The target was a YmaF family protein from Bacillota.

Target sequence: MPKKKAVISTKKTSSKKPQRHVHEFEGSTQLAEEGEERHNHRFAGVTGQAIPVGNSHVHEIDLTRTDFFDHFHNLKKIRTGPAISVGNGKHVHFVTGQTTLNDGHVHKFKFATLIQSPLVN

Starting minibinder sequence: SMLEEFKGQYSRLAKSLIADGLSKEDAASVLRQLIEQMLKEDDDDSPEMVEIFVAAVKEVIKELQQ

Structure prediction before any mutation:
């Protein structure tokens, strides 16, 4: 019963709560506006710590400003989707949402984080 | 273009996965899962953005399999 030591363990190793971790992320919003005003924004950051949800977990992305041309937006209190296993004990999260309103519009985004850090075997 | 933007983003994701020890096939599998997540979302994304996203990620997958 290795991972259950662990009555319910999502890891093979312990009954203790999984090690804390975060994910780096970077991406681009989708286009917003029309015509010559049509544009995207880039962003990068690090999530908050894991937040248990059901038999998985999510993270929060907050206080992340997009790049700036003549305006910017924020990713504010965005929750990720649940963990997506990618092999070798690693996972990523898919993130959907929209930016804060600025300059009369918002941008939608959909992206994946990088794998978790710190890494564990 | 947004195609090149998304392609760059997902190329960097794939490279980070490989640098961390995943095989190219495992990285391609991750990218296929991301396409599935995109298509599964029931939202009002424009068909244009969905098509560009899927096209970009498929191009990255194809490059990994060469």
């Amino acid at each position: 019963m290795p991972k259950k030591k662990a009555v319910i363990s999502t890891k093979k190793t312990s009954s203790k709560k999984p090690q804390r971790h975060v994910h780096e992320f970077e991406g681009s919003t989708q286009l917003a506006e029309e015509g010559e005003e049509r544009h995207n924004h880039r962003f990068a950051g690090v999530t908050g710590q894991a937040i248990p949800v059901g038999n998985s977990h999510v993270h929060e992305i907050d206080l992340t400003r997009t790049d700036f041309f003549d305006h910017f937006h924020n990713l504010k209190k965005i929750r990720t989707g649940p963990a997506i296993s990618v092999g070798n004990g690693k996972h990523v999260h898919f993130v959907t949402g929209q930016t804060t309103l600025n300059d009369g519009h918002v941008h939608k985004f959909k992206f994946a984080t990088l794998i978790q850090s710190p890494l564990v075997n | 273009s947004m195609l090149e933007e998304f392609k760059g983003q997902y190329s960097r994701l794939a490279k980070s996965l490989i640098a961390d020890g995943l095989s190219k096939e495992d990285a391609a599998s991750v990218l296929r899962q991301l396409i599935e997540q995109m298509l599964k979302e029931d939202d009002d994304d424009s068909p244009e953005m969905v098509e560009i996203f899927v096209a970009a990620v498929k191009e990255v997958i194809k490059e990994l399999q060469q």

All structures and changes in binding described here were predicted by computation, and none was measured.

The first variant combined Phe6Tyr and Glu41Asp. Binder Phe6 had grazed target Ser28 and Thr29, while Glu41 lay against target Thr96 and Lys110. With these mutations, the modelled complex stayed about as stable as before. Tyr6 remained marginal, and Asp41 formed a salt bridge with Lys110, perhaps offsetting its lost packing. The starting sequence remained the working design.

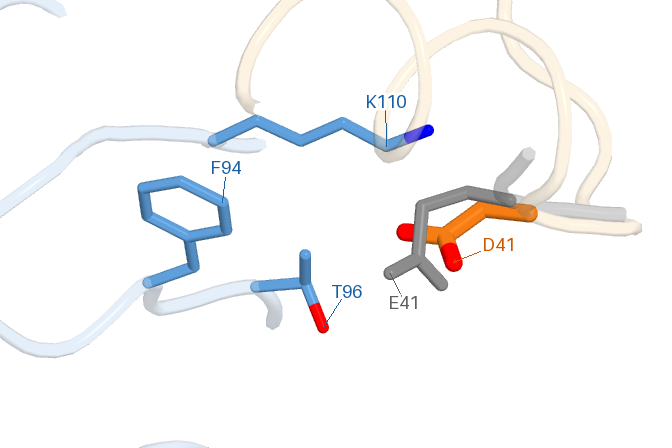
Glu41Asp near target Phe94, Thr96 and Lys110, with the old side chain gray, the new one orange and target residues blue. These views use one predicted model apiece and draw its polar contacts as dashes; the text counts only contacts that most of the models share.

Tyr10Phe and Leu13Phe altered the first helix, where Tyr10 had skimmed target residues Lys110 to Ala112 and Leu13 had contacted target Leu114. Compared with the working design, this binder showed a predicted gain in affinity. Phe10 packed against target Phe111, and Phe13 against target Val92 and Ala112. Nonpolar rings probably suited this hydrophobic strand surface, although their contributions were not separated. Both mutations entered the working design.

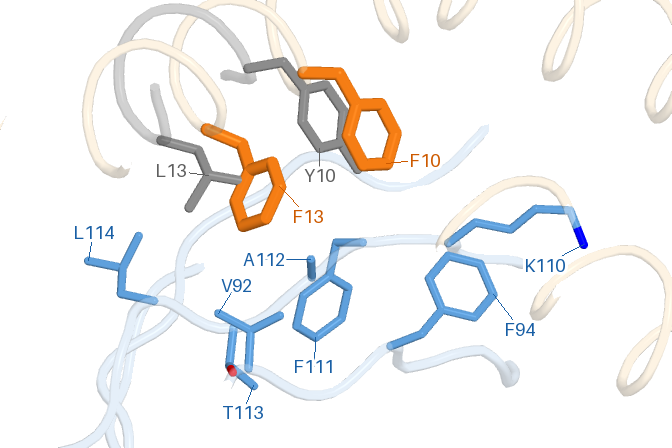
Leu13Phe and Tyr10Phe beside target Val92, Phe111, Ala112 and Leu114.

Phe13Asn and Met38Phe replaced residues resting on target Val92 and Ala112, and on target Phe94, respectively. In silico, affinity was on par with the working design, which was retained. Asn13 hydrogen-bonded to the backbone of target Ala112 and Thr113, while Phe38 contacted Phe94 and gained packing and a backbone hydrogen bond with target Lys110. These interactions may have compensated for the missing ring at position 13.

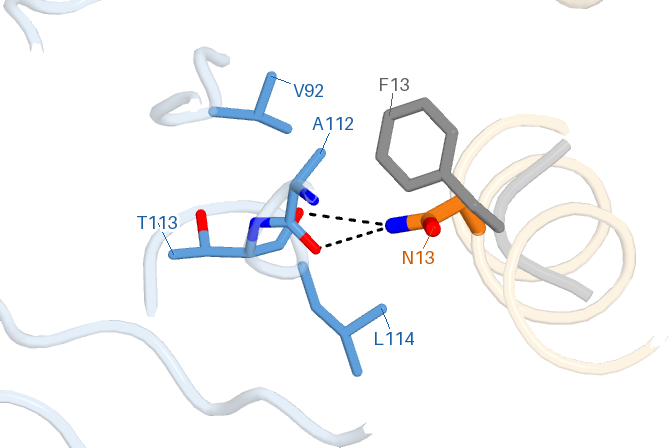
Phe13Asn beside target Val92, Ala112, Thr113 and Leu114.

Glu5Arg was paired with Gln9Pro. Glu5 had hydrogen-bonded to target Asn40, and Gln9 had touched target Gly27 and Phe111 while bonding to the backbone of target Ser28 and Lys110. Relative to the working design, the pair seemed to strongly disfavor modelled complex formation and was discarded. Arg5 kept the Asn40 bond, but Pro9 made only glancing contact and the binder shifted. Proline lacks glutamine's hydrogen-bonding amide and distorts helices, making it the likelier cause.

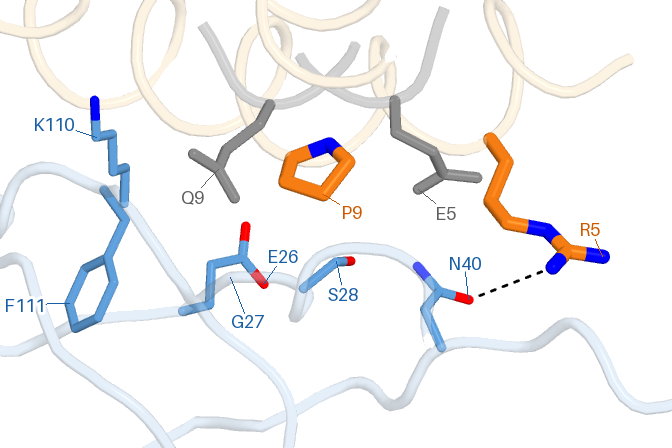
Gln9Pro and Glu5Arg near target Gly27, Ser28, Asn40, Lys110 and Phe111.

Leu22Val and Leu34Ile changed a loop residue touching target Val86 and a second-helix residue touching target Phe94 and Ala112. Predicted affinity went up, and both were carried into the working design. Val22 still met Val86, Ile34 kept only Phe94, and binder Val30 gained contact with target Ile84. The branched side chains may have seated the helix better, but the contacts offered no clear explanation.

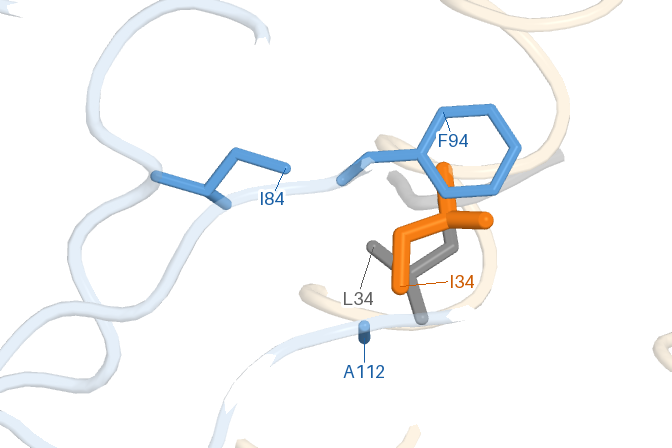
Leu34Ile beside target Ile84, Phe94 and Ala112.

Phe10Tyr restored a hydroxyl to the ring lying on target Phe111, and Asp26Met replaced a residue at the fringe of target Val86. Owing to these mutations, the modelled complex weakened, and neither was kept. Tyr10 traded its packing for a hydrogen bond to the target Lys110 backbone, while Met26 settled against Val86. The loss of aromatic packing was a plausible cause, though it was not isolated.

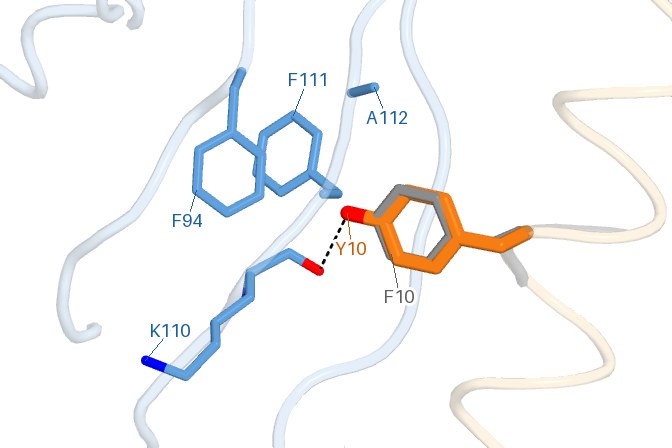
Phe10Tyr beside target Phe94, Lys110, Phe111 and Ala112.

Leu17Val and Gln37Lys came next. Leu17 had contacted target Ile115, and Gln37 target Ile84 and Phe94. Compared with the working design, the binder showed essentially no change in predicted affinity and was set aside. Val17 touched target Leu114 as well as Ile115, whereas Lys37 retained only Phe94, so small gains and losses may have cancelled.

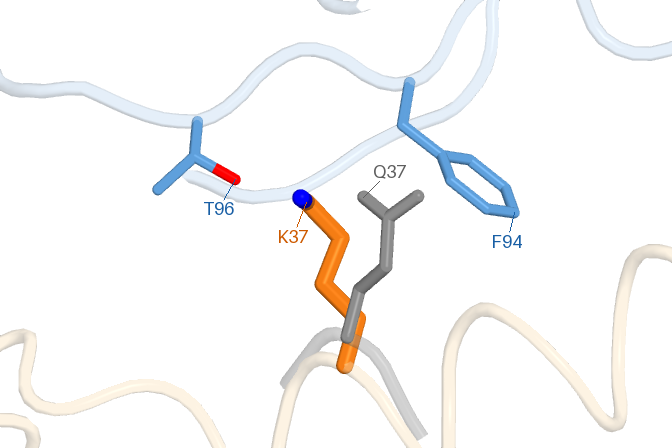
Gln37Lys near target Phe94 and Thr96, with the old binder superimposed on the new pose.

Val30Ala shortened a side chain lying on target Ile84 and Val86, and Asp42Ser changed a loop residue without lasting target contact. In silico, affinity roughly matched that of the working design, which stood. Ala30 only brushed the strand and Ser42 remained free. Binder Asp26 now packed against Val86, possibly making up for the smaller side chain.

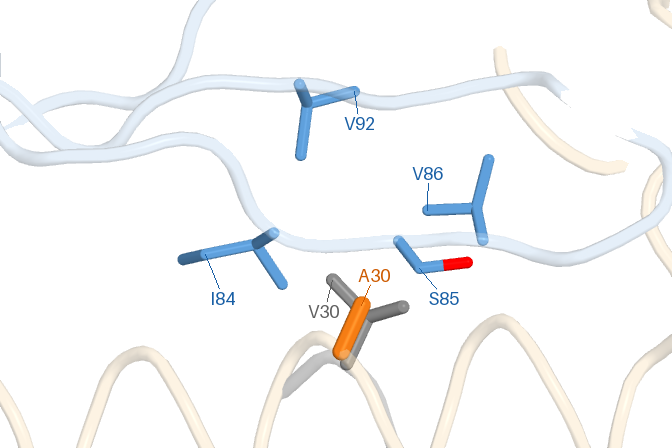
Val30Ala beside target Ile84, Ser85, Val86 and Val92.

Met38Phe was combined with Gln65Glu. Met38 had rested on target Phe94 and Lys110, while Gln65 had no persistent partner on the target. Relative to the working design, the mutations seemed to leave modelled complex formation unaffected and were not adopted. Phe38 kept the same partners and Glu65 found none, suggesting that a ring offered little over methionine.

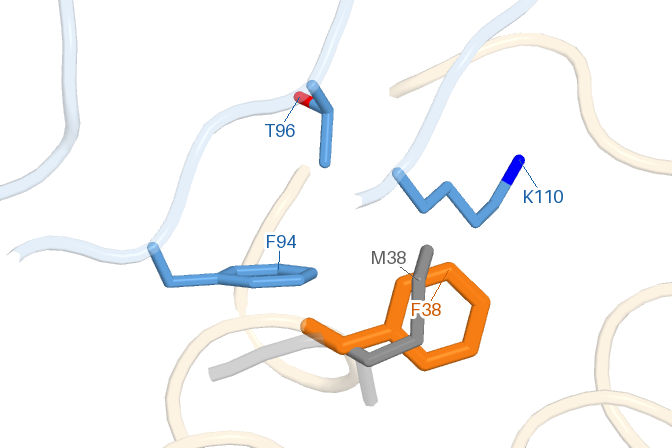
Met38Phe beside target Phe94, Thr96 and Lys110.

Arg12Tyr and Ser16Phe replaced an arginine salt-bridged to target Glu26 and a serine just reaching target Leu114. Predicted affinity stayed about the same, as did the working design. Tyr12 gave up the salt bridge, while Phe16 packed against Leu114. The added hydrophobic contact may have balanced the lost charge pair.

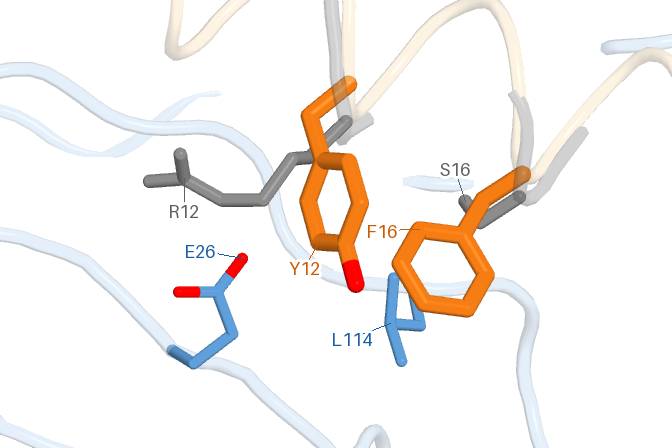
Arg12Tyr and Ser16Phe beside target Glu26 and Leu114.

Met2Tyr accompanied Gln9Leu. Met2 had touched target Gln30 and Leu31, and Gln9 had lain on target Phe111 while linking the backbone of target Ser28 and Lys110. With this pair, the modelled complex weakened, and the variant was dropped. Tyr2 contacted target Leu31 and Asn40, and Leu9 target Glu26 and Gly27. Leucine's side chain cannot form hydrogen bonds, which probably left those backbone groups poorly satisfied.

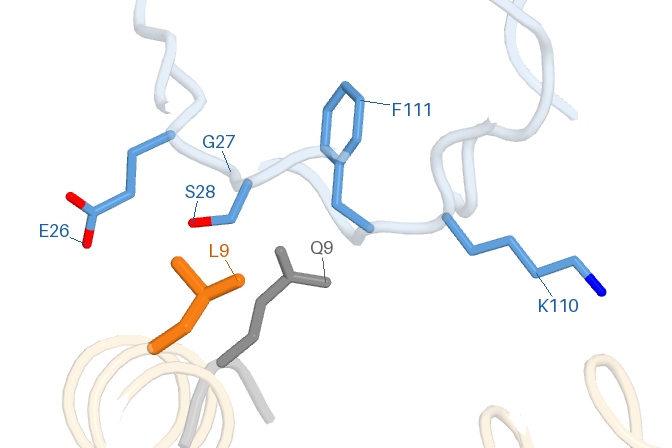
Gln9Leu among target Glu26, Gly27, Ser28, Lys110 and Phe111.

Asp26Thr and Val30Thr introduced threonines where Asp26 had grazed target Val86 and Val30 had covered target Ile84 and Val86. Compared with the working design, the binder showed no appreciable change in expected affinity and was not retained. Both threonines packed against Val86, although Ile84 contact at position 30 was lost. Threonine's valine-like shape presumably sufficed here.

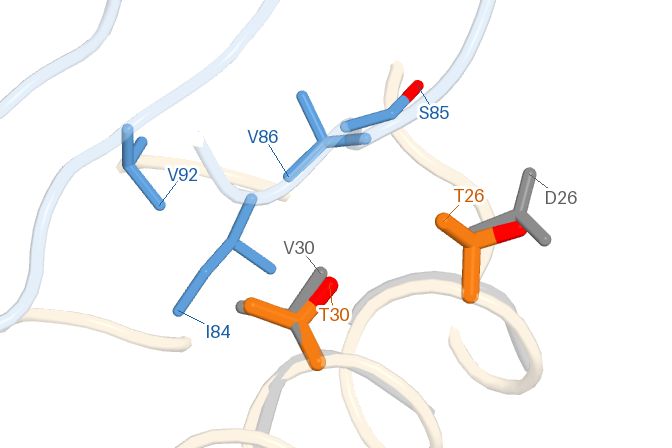
Val30Thr and Asp26Thr beside target Ile84, Ser85, Val86 and Val92.

Phe6Lys and Leu17Tyr replaced a ring lying against target Gln30 and Lys110 and a leucine on target Ile115. In silico, affinity declined sharply from the working design, which was kept. Lys6 hydrogen-bonded to target Ser28, while Tyr17 touched target Val92, Leu114 and Ile115 and bonded to the target Thr113 backbone. However, binder Gln9 lost its backbone bonds and its Phe111 contact. That disruption probably outweighed the additions, and either mutation could have caused it.

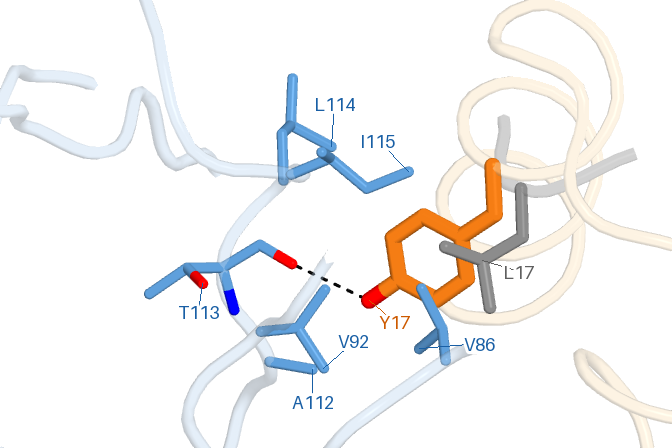
Leu17Tyr near target Val92, Thr113, Leu114 and Ile115.

Gln9Met was tested with Met49Tyr. Gln9 had bridged the backbone of target Ser28 and Lys110, and Met49 had touched target Gln30. Relative to the working design, the pair seemed to greatly disfavor modelled complex formation and was rejected. Tyr49 kept its partner, and Met9 packed against target Gly27 and Phe111 without the hydrogen bonds. Binder Phe10 also lost contact with Phe111. As with leucine, nonpolar bulk apparently could not replace the amide.

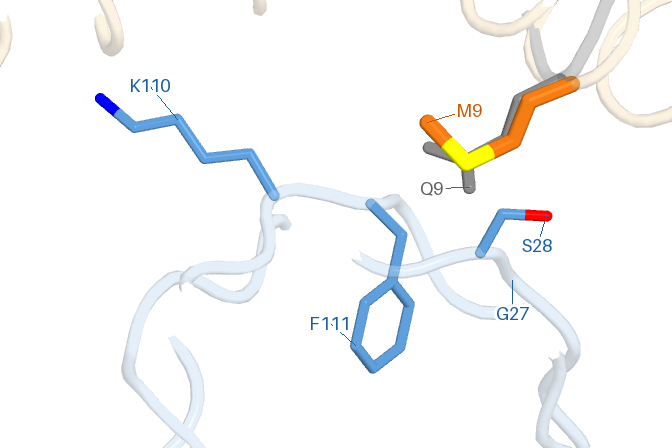
Gln9Met among target Gly27, Ser28, Lys110 and Phe111.

Phe6Tyr and Met38Ala changed two residues that shared target Lys110, with Phe6 also touching target Gln30 and Met38 target Phe94. Predicted affinity held roughly steady, and the working design was unchanged. Tyr6 stayed on Lys110 and hydrogen-bonded to Gln30, while Ala38 retained only Phe94. A long side chain at position 38 thus appeared dispensable, at least alongside Tyr6.

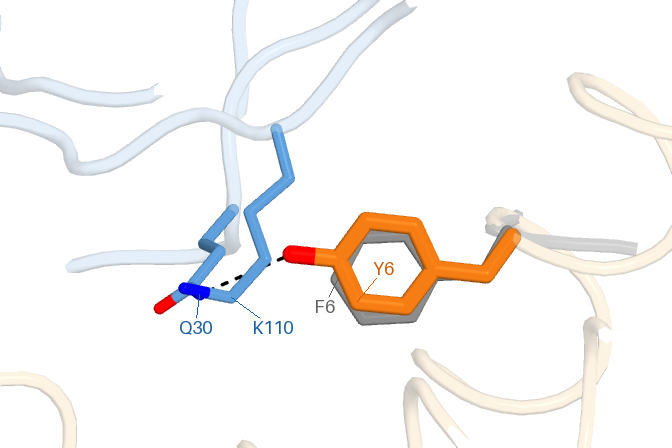
Phe6Tyr beside target Gln30 and Lys110.

Phe6Tyr was then paired with Phe13Val. Phe6 had contacted target Gln30 and Lys110, and Phe13 target Val92 and Ala112. Owing to these mutations, the modelled complex weakened greatly, and they were discarded. Tyr6 bonded to Gln30 but left Lys110, and Val13 reached only Ala112. Because Tyr6 had been tolerated twice, valine was the likelier cause. It neither spanned the patch like phenylalanine nor offered asparagine's hydrogen bonds.

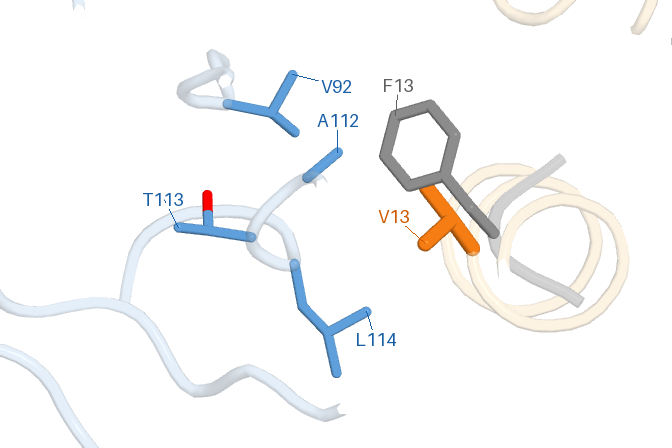
Phe13Val beside target Val92, Ala112, Thr113 and Leu114.

Met38Phe was combined with Asp44Asn. Met38 had lain on target Phe94 and Lys110, and Asp44 had held target Lys108 through a salt bridge and a backbone hydrogen bond. Compared with the working design, the binder showed no real change in predicted affinity and was not adopted. Phe38 preserved the packing, and Asn44 kept only the backbone bond. Binder Asp45 took up a salt bridge with Lys108, probably covering for the neutralized charge.

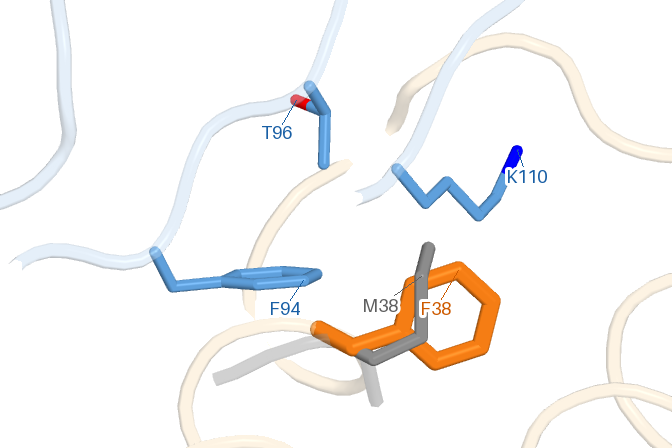
Met38Phe next to target Phe94, Thr96 and Lys110.

The best design carried Tyr10Phe, Leu13Phe, Leu22Val and Leu34Ile. It was predicted to bind far better than the starting sequence, with a confidently modelled interface.

Final sequence: SMLEEFKGQFSRFAKSLIADGVSKEDAASVLRQIIEQMLKEDDDDSPEMVEIFVAAVKEVIKELQQ

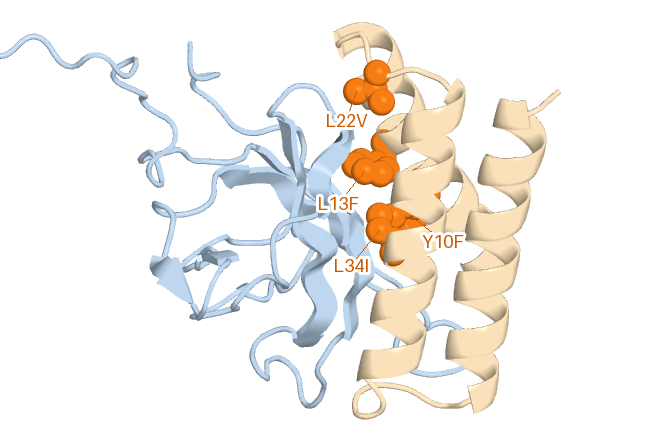
The final complex, with the target pale blue, the binder pale orange and side chains differing from the start shown as orange spheres.

Since mutations were always paired, the preferences of individual positions remained inferences. The predictions chiefly favored a first helix with glutamine at position 9, bonded to the backbone of target Ser28 and Lys110, and phenylalanines at 10 and 13, covering target Phe111, Val92 and Ala112. Tyrosine or phenylalanine suited position 6, and leucine or valine suited 17. Beyond that helix, they favored binder Val22 on target Val86 together with Ile34 on target Phe94. Acidic loop residues complemented target Lys108 and Lys110, although the charge at 44 appeared expendable, and positions 26, 30 and 38 accepted varied side chains. The changes to avoid, on these predictions, were proline or nonpolar replacements of Gln9, valine at 13, Lys6 combined with Tyr17, and probably tyrosine at 10.